The target is the CRISPR-associated protein Csx16 from Betaproteobacteria.

Target sequence: MKTYLITRHPGAVAWFQQQGIQIDQHLPHLNAAQIAPQDKVYGSLPIHLAAQICAIGAEYWHLSLDMPPQLRGQELSATQLNTINARLERFVVTSP

Starting nanobody, numbered sequentially along the chain: QVQLVETGGGLVQAGGSLRLSCAASGRTFRIRNMAWFRQAPGTEREFVALIERDGSTNYADSVKGRFVISRDNDKNMAYLQMNSLKSEDTAIYYCGARNFEVRGGGEDERLFNYWGQGTQVTVSS

The predicted pose of the binder on its target:
């Protein structure tokens, strides 16, 4: 079982480091061929990639934010992410 | 940067009660979740109870109705009131903490980054 962080955002990487969450590998883009059943994937992935992770039998953990409209599109630091309630939410996503 | 110290363990007869305490020190203002885990010899560490900063709780099925987790945010304390104790409750009890909220699967021990040294609870028949 391995734990992956999939993100291109430096603030998100710093946030995970700040929390001390165990990450075996950080990648900027999902490589689904690398993901095995029972692996953990953290990220802010498009819904179809989250579904792909779940279909493999891995866990998808979303970095959720209470993003105010005035901050959308901005690069946020780990400290700023804490101020907008950064949290982990587990989702099970399926395709019909 | 957070230290946790458990107290209150000991020997107790089956059917009895015990109250565990977990004192947090250091940068405690960031603590969001506190939890109790336990480990008996030859077993994996198992989740017991979790409490969020707002007082919301979650319990393992094996302890529901017998154990009550609580916290005092002003004193940076978490407590585990253990009632109707059984021999199966014999274990080392660990306090854990994390600085972020989790929704769904929050009992995963890998999502806790601060741990105490543990306190022994022994339930005799």
């Amino acid at each position: 079982m391995k734990t992956y962080l999939i993100t291109r955002h430096p603030g998100a990487v710093a946030w995970f480091q700040q929390q001390g969450i165990q990450i075996d590998q950080h990648l900027p883009h999902l490589n689904a061929a690398q993901i095995a059943p029972q692996d953990k994937v953290y990220g802010s992935l498009p819904i179809h990639l989250a579904a792909q992770i779940c279909a493999i039998g891995a866990e998808y953990w979303h970095l959720s934010l209470d993003m105010p409209p005035q901050l959308r599109g901005q690069e946020l630091s780990a400290t700023q992410l804490n101020t907008i309630n950064a949290r982990l939410e587990r989702f099970v996503v399926t395709s019909p | 940067q957070v230290q946790l110290v458990e107290t209150g363990g000991g020997l107790v007869q089956a059917g009895g009660s015990l109250r565990l305490s977990c004192a947090a020190s250091g940068r405690t203002f960031r603590i969001r979740n506190m939890a109790w885990f336990r480990q008996a010899p030859g077993t994996e560490r198992e989740f017991v109870a979790l409490i969020e900063r707002d007082g919301s709780t979650n319990y393992a099925d094996s302890v529901k109705g017998r154990f009550v987790i609580s916290r005092d945010n002003d004193k940076n304390m978490a407590y585990l009131q253990m009632n109707s104790l059984k021999s199966e409750d014999t274990a080392i009890y660990y306090c854990g903490a994390r600085n972020f909220e989790v929704r769904g699967g929050g009992e995963d021990e890998r999502l806790f980054n601060y741990w105490g040294q543990g306190t022994q609870v022994t339930v005799s028949s």

All structures and binding changes here are computational predictions, not measurements.

The first round mutates glycine 105 to serine in the nanobody's CDR3 loop, and the variant ranks worse than the starting design, which remains the baseline. Gly105 only grazes the target's Trp61, and serine adds a similarly faint contact with target Arg90. Elsewhere, binder Asn113 settles against target Gln19, and binder Asp108 moves away from the like charge of target Glu59. None of this looks harmful, so the contacts don't explain the loss.

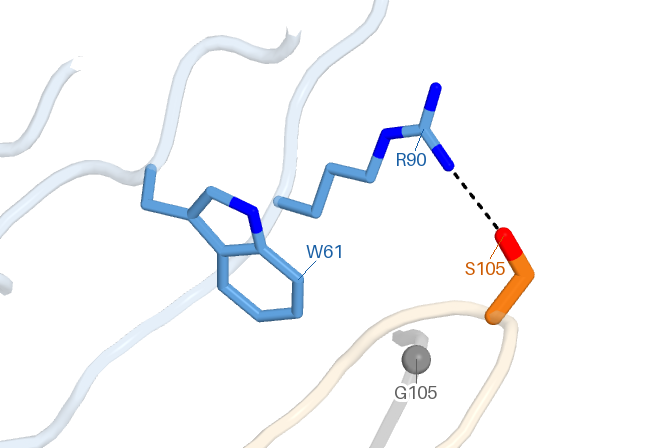
Glycine 105 to serine, with the old residue in gray, the new one in orange and the target's Trp61 and Arg90 in blue. Only one of the repeated predictions is pictured each time, with dashes for its possible hydrogen bonds; some don't hold up in repeat predictions, and the text doesn't count them.

Mutating valine 102 to threonine together with glycine 104 to alanine is predicted to be severely damaging. In the baseline, Val102 rests against the target's Trp61, while Gly104 brushes that ring and target Arg90. The variant cannot be placed reliably on the target. A hydroxyl may spoil a hydrophobic contact, or alanine may restrict the loop, but the paired mutation can't separate these possibilities.

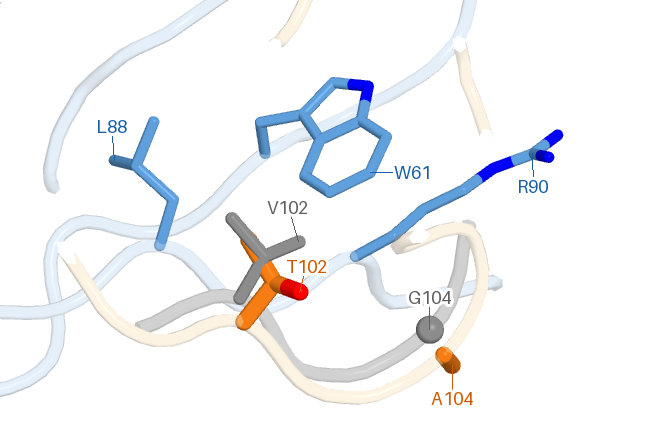
Valine 102 to threonine and glycine 104 to alanine, with target residues Trp61, Leu88 and Arg90.

With phenylalanine 100 changed to methionine, the nanobody is expected to be a weaker binder. Phe100, also in CDR3, nestles among the target's Trp15, Gln19, Ile21 and Leu88, a largely hydrophobic patch. Methionine reaches the same residues, so the difference presumably lies in the fit: a flexible chain offers less flat surface than a ring and loses more freedom on binding.

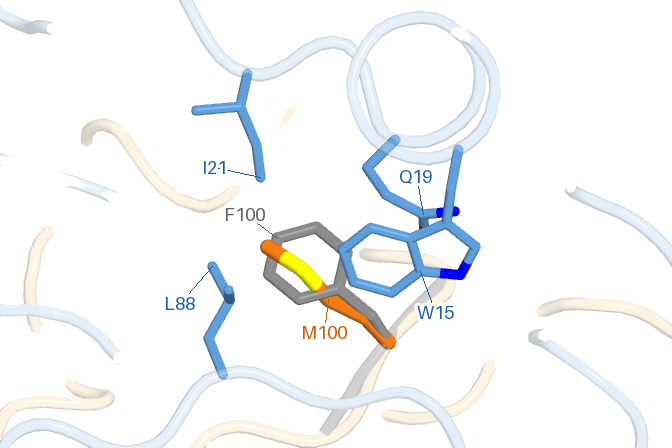
Phenylalanine 100 to methionine, among the target's Trp15, Gln19, Ile21 and Leu88.

Phenylalanine 100 to isoleucine ranks far worse than the baseline. The ring's contacts with that patch give way to a complex with no dependable geometry. Isoleucine is thoroughly hydrophobic, so greasiness alone seems insufficient, and its shorter, beta-branched shape probably cannot fill the space the ring occupies.

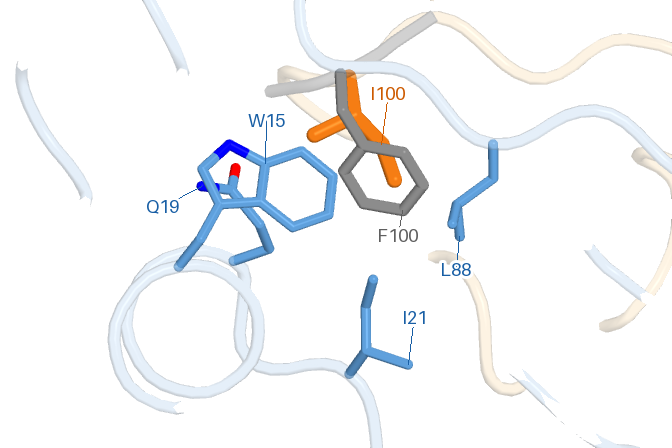
Phenylalanine 100 to isoleucine, shown with Trp15, Gln19, Ile21 and Leu88 of the target.

The next mutation, glycine 104 to asparagine, is predicted to be tolerated, ranking about level with the baseline. Asparagine leans on the target's Arg90, which glycine hardly reaches, while binder Val102 shifts from target Trp61 to target Leu88. This looks like an even trade, and the mutation is not kept.

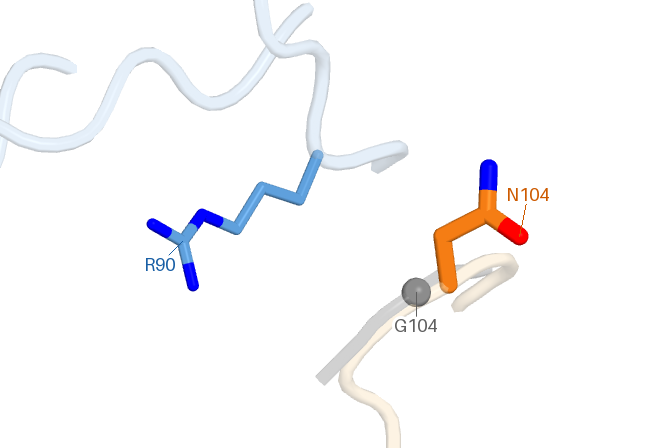
Glycine 104 to asparagine, beside the target's Arg90.

Changing glycine 104 to glutamate is expected to give a much weaker binder. Glycine's light contact with target Arg90 might suggest an opening for a salt bridge, yet no reliable binding mode emerges. One possibility is that the loop needs a backbone conformation here that glycine and asparagine adopt more readily than glutamate or alanine.

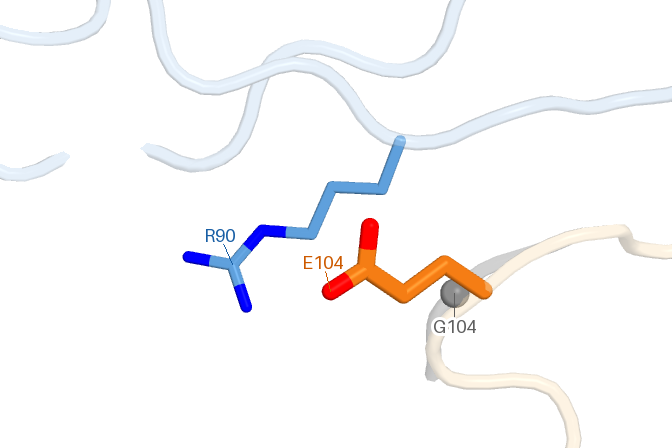
Glycine 104 to glutamate, with the target's Arg90.

Phenylalanine 100 to aspartate, paired with glutamate 101 to aspartate, ranks far worse. In the baseline, Glu101 forms a main-chain hydrogen bond with the target's Leu88, while the variant has no trustworthy placement. The likelier culprit is position 100, where a small charged group would pay heavily for shedding its water against a hydrophobic surface.

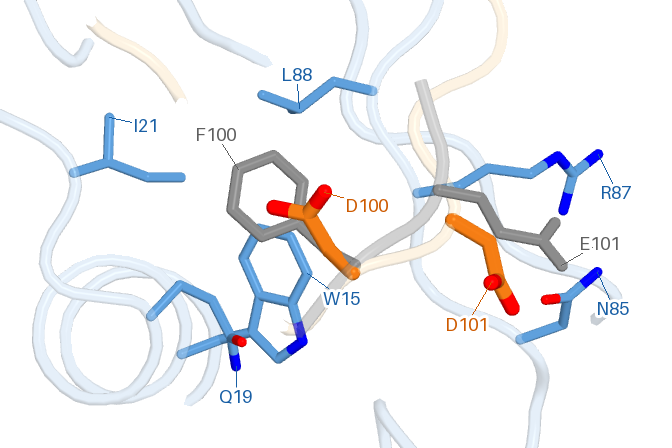
Phenylalanine 100 to aspartate and glutamate 101 to aspartate, overlaid on the baseline pose with the target's Trp15, Gln19, Ile21 and Leu88.

Combining glutamate 101 to aspartate with arginine 103 to lysine leaves the ranking essentially unchanged, and neither is carried forward. Asp101 keeps the main-chain hydrogen bond to target Leu88. Lys103, like the arginine, bonds through its backbone to target Leu88 and Arg90 and lies against target Glu89. This stretch of CDR3 pairs with a target strand, backbone to backbone, which probably explains why similar side chains can stand in. The result also points to Asp100 as the previous round's main problem.

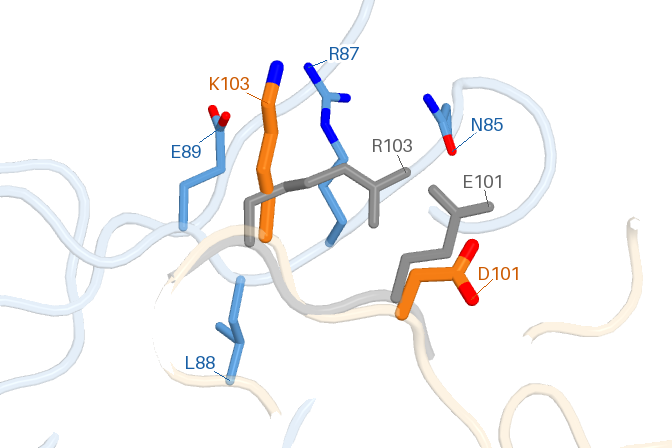
Glutamate 101 to aspartate and arginine 103 to lysine, alongside the target's Asn85, Arg87, Leu88 and Glu89.

Phenylalanine 100 to valine is predicted to be highly damaging. Phenylalanine spans the gap from the target's helical Trp15 and Gln19 to its strand residue Leu88, whereas the valine variant finds no convincing position. Valine is branched like isoleucine and smaller still, which fits a need for reach and bulk here.

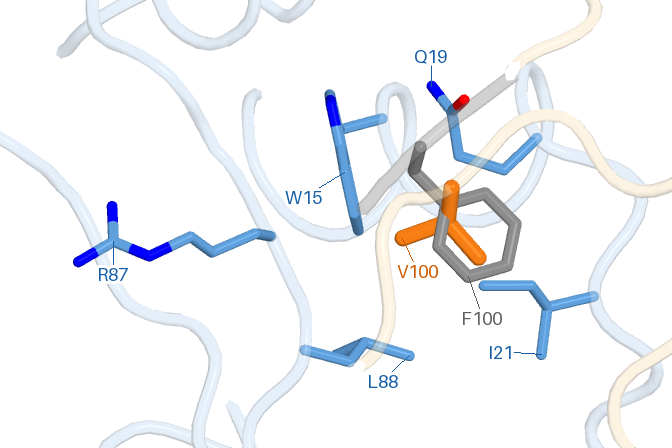
Phenylalanine 100 to valine, with target residues Trp15, Gln19, Ile21, Arg87 and Leu88.

The following round takes phenylalanine 100 to glutamine and glycine 104 to glutamine, and the result is expected to be a far weaker binder. Its placement is too uncertain to read new contacts. A polar amide replaces the ring at the hydrophobic patch, and the glycine near target Arg90 gains a long side chain. Both positions are sensitive on their own, so either mutation could be responsible.

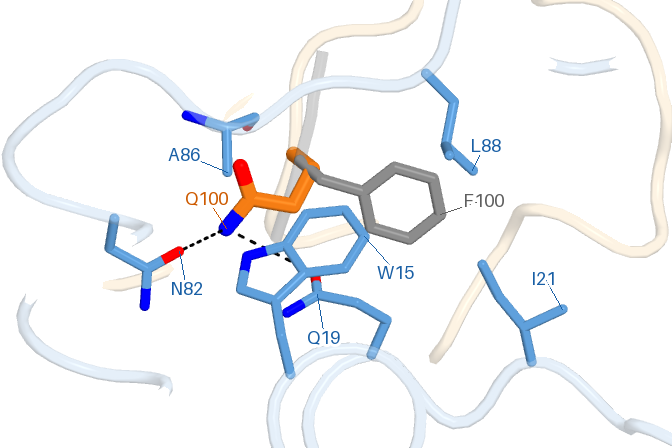
Phenylalanine 100 to glutamine, with target residues including Trp15, Gln19, Ile21 and Leu88.

A variant carrying phenylalanine 100 to isoleucine and valine 102 to arginine ranks far worse. Here a long, charged residue replaces the valine that meets target Trp61, and again no well-defined complex is predicted. Since Ile100 does that by itself, the round says little about arginine.

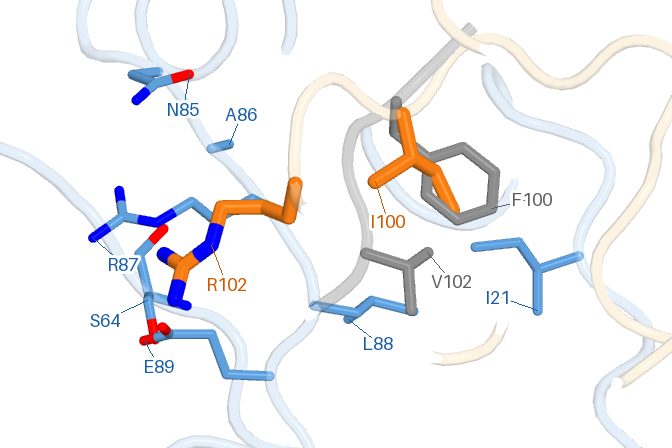
Phenylalanine 100 to isoleucine and valine 102 to arginine, overlaid on the baseline pose near the target's Ile21, Arg87, Leu88 and Glu89.

Glutamate 52 to lysine in CDR2, together with arginine 110 to histidine in CDR3, is predicted to be advantageous, and this variant becomes the baseline. Arg110 lies against the target's Met1 but brings its positive charge close to target Lys40. The smaller, mostly neutral histidine only skims both. Relief of that repulsion is a plausible explanation, as neither residue at position 52 makes lasting contact with the target. Still, the mutations are not tested separately, and Lys52 could act indirectly.

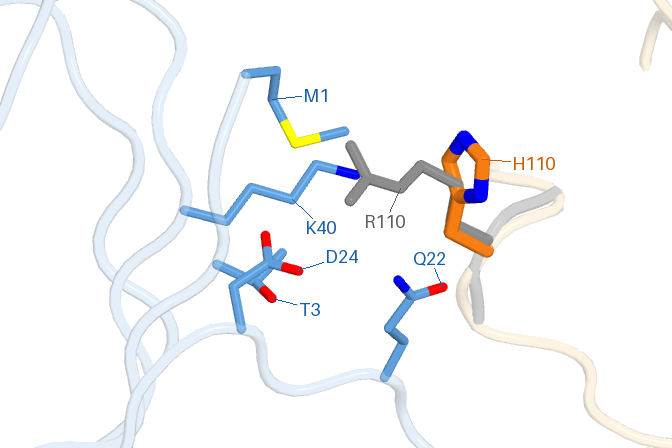
Arginine 110 to histidine, with the target's Met1, Thr3, Gln22, Asp24 and Lys40.

On this new baseline, glycine 105 to tryptophan plus aspartate 108 to asparagine ranks far worse. Asp108 forms a salt bridge with the target's Lys40, despite sitting near target Glu59, and Gly105 lightly touches target Trp61. The variant has no credible docked position. Neutralizing the aspartate forfeits the salt bridge, and tryptophan may crowd a site where even serine is unfavorable, so both may contribute.

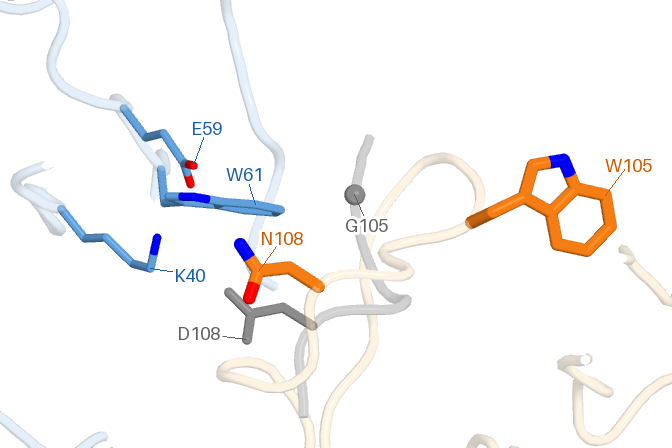
Glycine 105 to tryptophan and aspartate 108 to asparagine, near the target's Lys40, Glu59 and Trp61.

With valine 102 changed to isoleucine and asparagine 113 to proline, the nanobody is expected to be a stronger binder, and both mutations join the baseline. Ile102 keeps the contact with target Trp61 and offers a little more hydrophobic surface. Near the end of CDR3, Asn113 touches target Gln19 and Gly20 and hydrogen-bonds to the Gln19 backbone, while proline retains only the Gly20 contact. Binder His110 now sits more snugly against target Met1 and Lys40, although binder Leu111 loses contact with target Tyr42. A fuller fit at 102 or a loop stiffened by proline may outweigh the lost hydrogen bond, but neither can take sole credit.

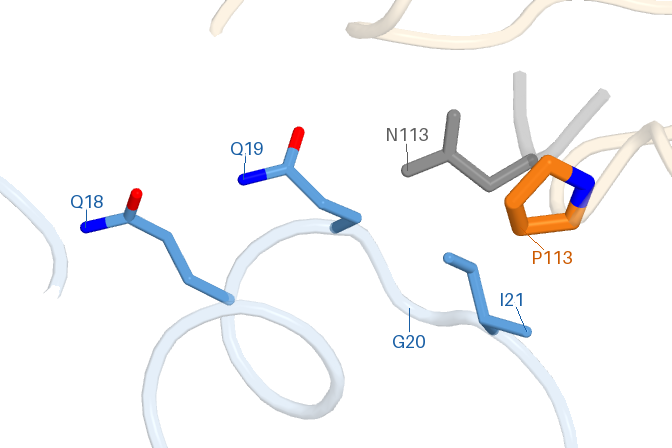
Asparagine 113 to proline, beside the target's Gln18, Gln19, Gly20 and Ile21.

Asparagine 99 to threonine ranks better than that baseline and is carried forward. Asn99, just ahead of Phe100 in CDR3, makes only glancing contact with the target's helical Gln18 and Gln19. Threonine forms a hydrogen bond to Gln19, and binder Pro113 now also reaches target Ile21. The gain belongs to this single mutation, probably because its hydroxyl is well placed for the polar rim of the hydrophobic patch.

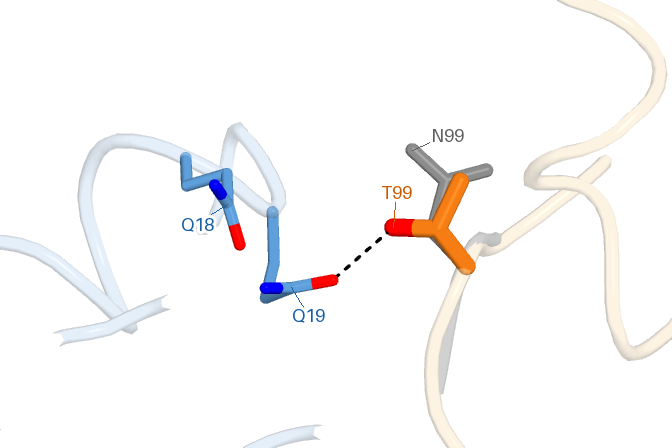
Asparagine 99 to threonine, with the target's Gln18 and Gln19.

Mutating isoleucine 102 to tryptophan is predicted to be strongly damaging, so isoleucine stays. Where isoleucine meets the target's Trp61, tryptophan also spreads across its Leu88, Glu89 and Arg90, while binder Pro113 loses target Ile21. Touching more of the target need not mean fitting it better: the bulky indole may strain the neighboring backbone pairing or displace the rest of the loop.

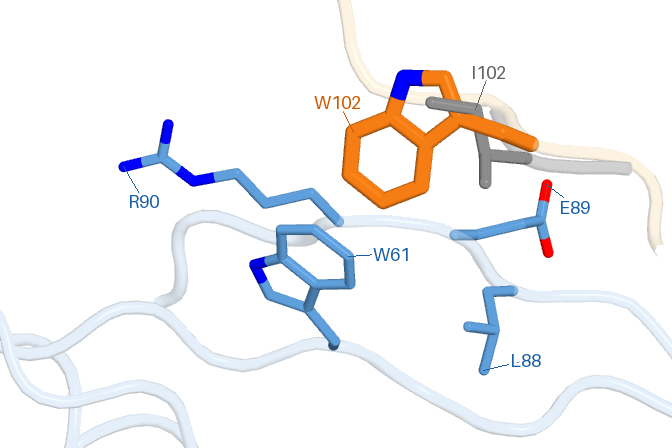
Isoleucine 102 to tryptophan, with the target's Trp61, Leu88, Glu89 and Arg90.

The best design overall carries Lys52, Thr99, Ile102, His110 and Pro113, and it ranks far better than the starting nanobody. In its confidently predicted interface, binder Arg103 also forms a salt bridge with target Glu89, and Arg30 of CDR1 rests against target Gln18 and hydrogen-bonds to its backbone.

Final sequence: QVQLVETGGGLVQAGGSLRLSCAASGRTFRIRNMAWFRQAPGTEREFVALIKRDGSTNYADSVKGRFVISRDNDKNMAYLQMNSLKSEDTAIYYCGARTFEIRGGGEDEHLFPYWGQGTQVTVSS

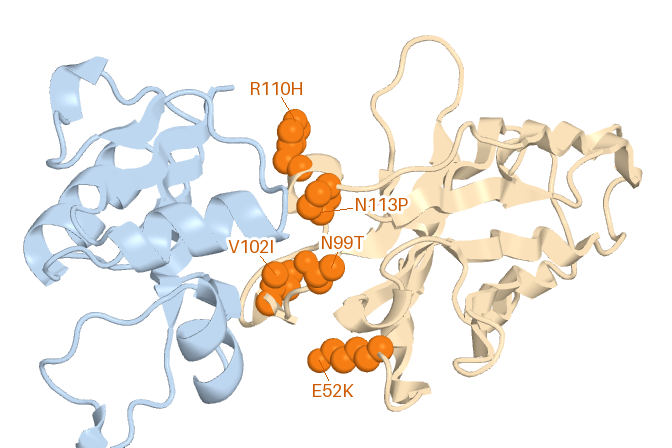
The whole final complex, with the target in pale blue, the binder in pale orange and the side chains that differ from the start as orange spheres.

Against Csx16, the predictions favor a binder that works mainly through CDR3. They favor phenylalanine at 100 for the patch formed by the target's Trp15, Gln19, Ile21 and Leu88, and a medium-sized aliphatic residue at 102 that joins binder Leu111 against target Trp61. Binder positions 101 and 103 supply backbone hydrogen bonds to the target strand and accept the conservative replacements tried. Around this core, the preferred arrangement has threonine at 99 bonding to target Gln19, and aspartate at 108 paired with target Lys40. Histidine at 110 and proline at 113 are also favored, though each is supported only as part of a pair of mutations. The predictions argue against smaller, branched or polar residues at 100, tryptophan at 102, glutamate at 104, replacing the glycine at 105 and, more tentatively, a positive charge beside the target's Lys40.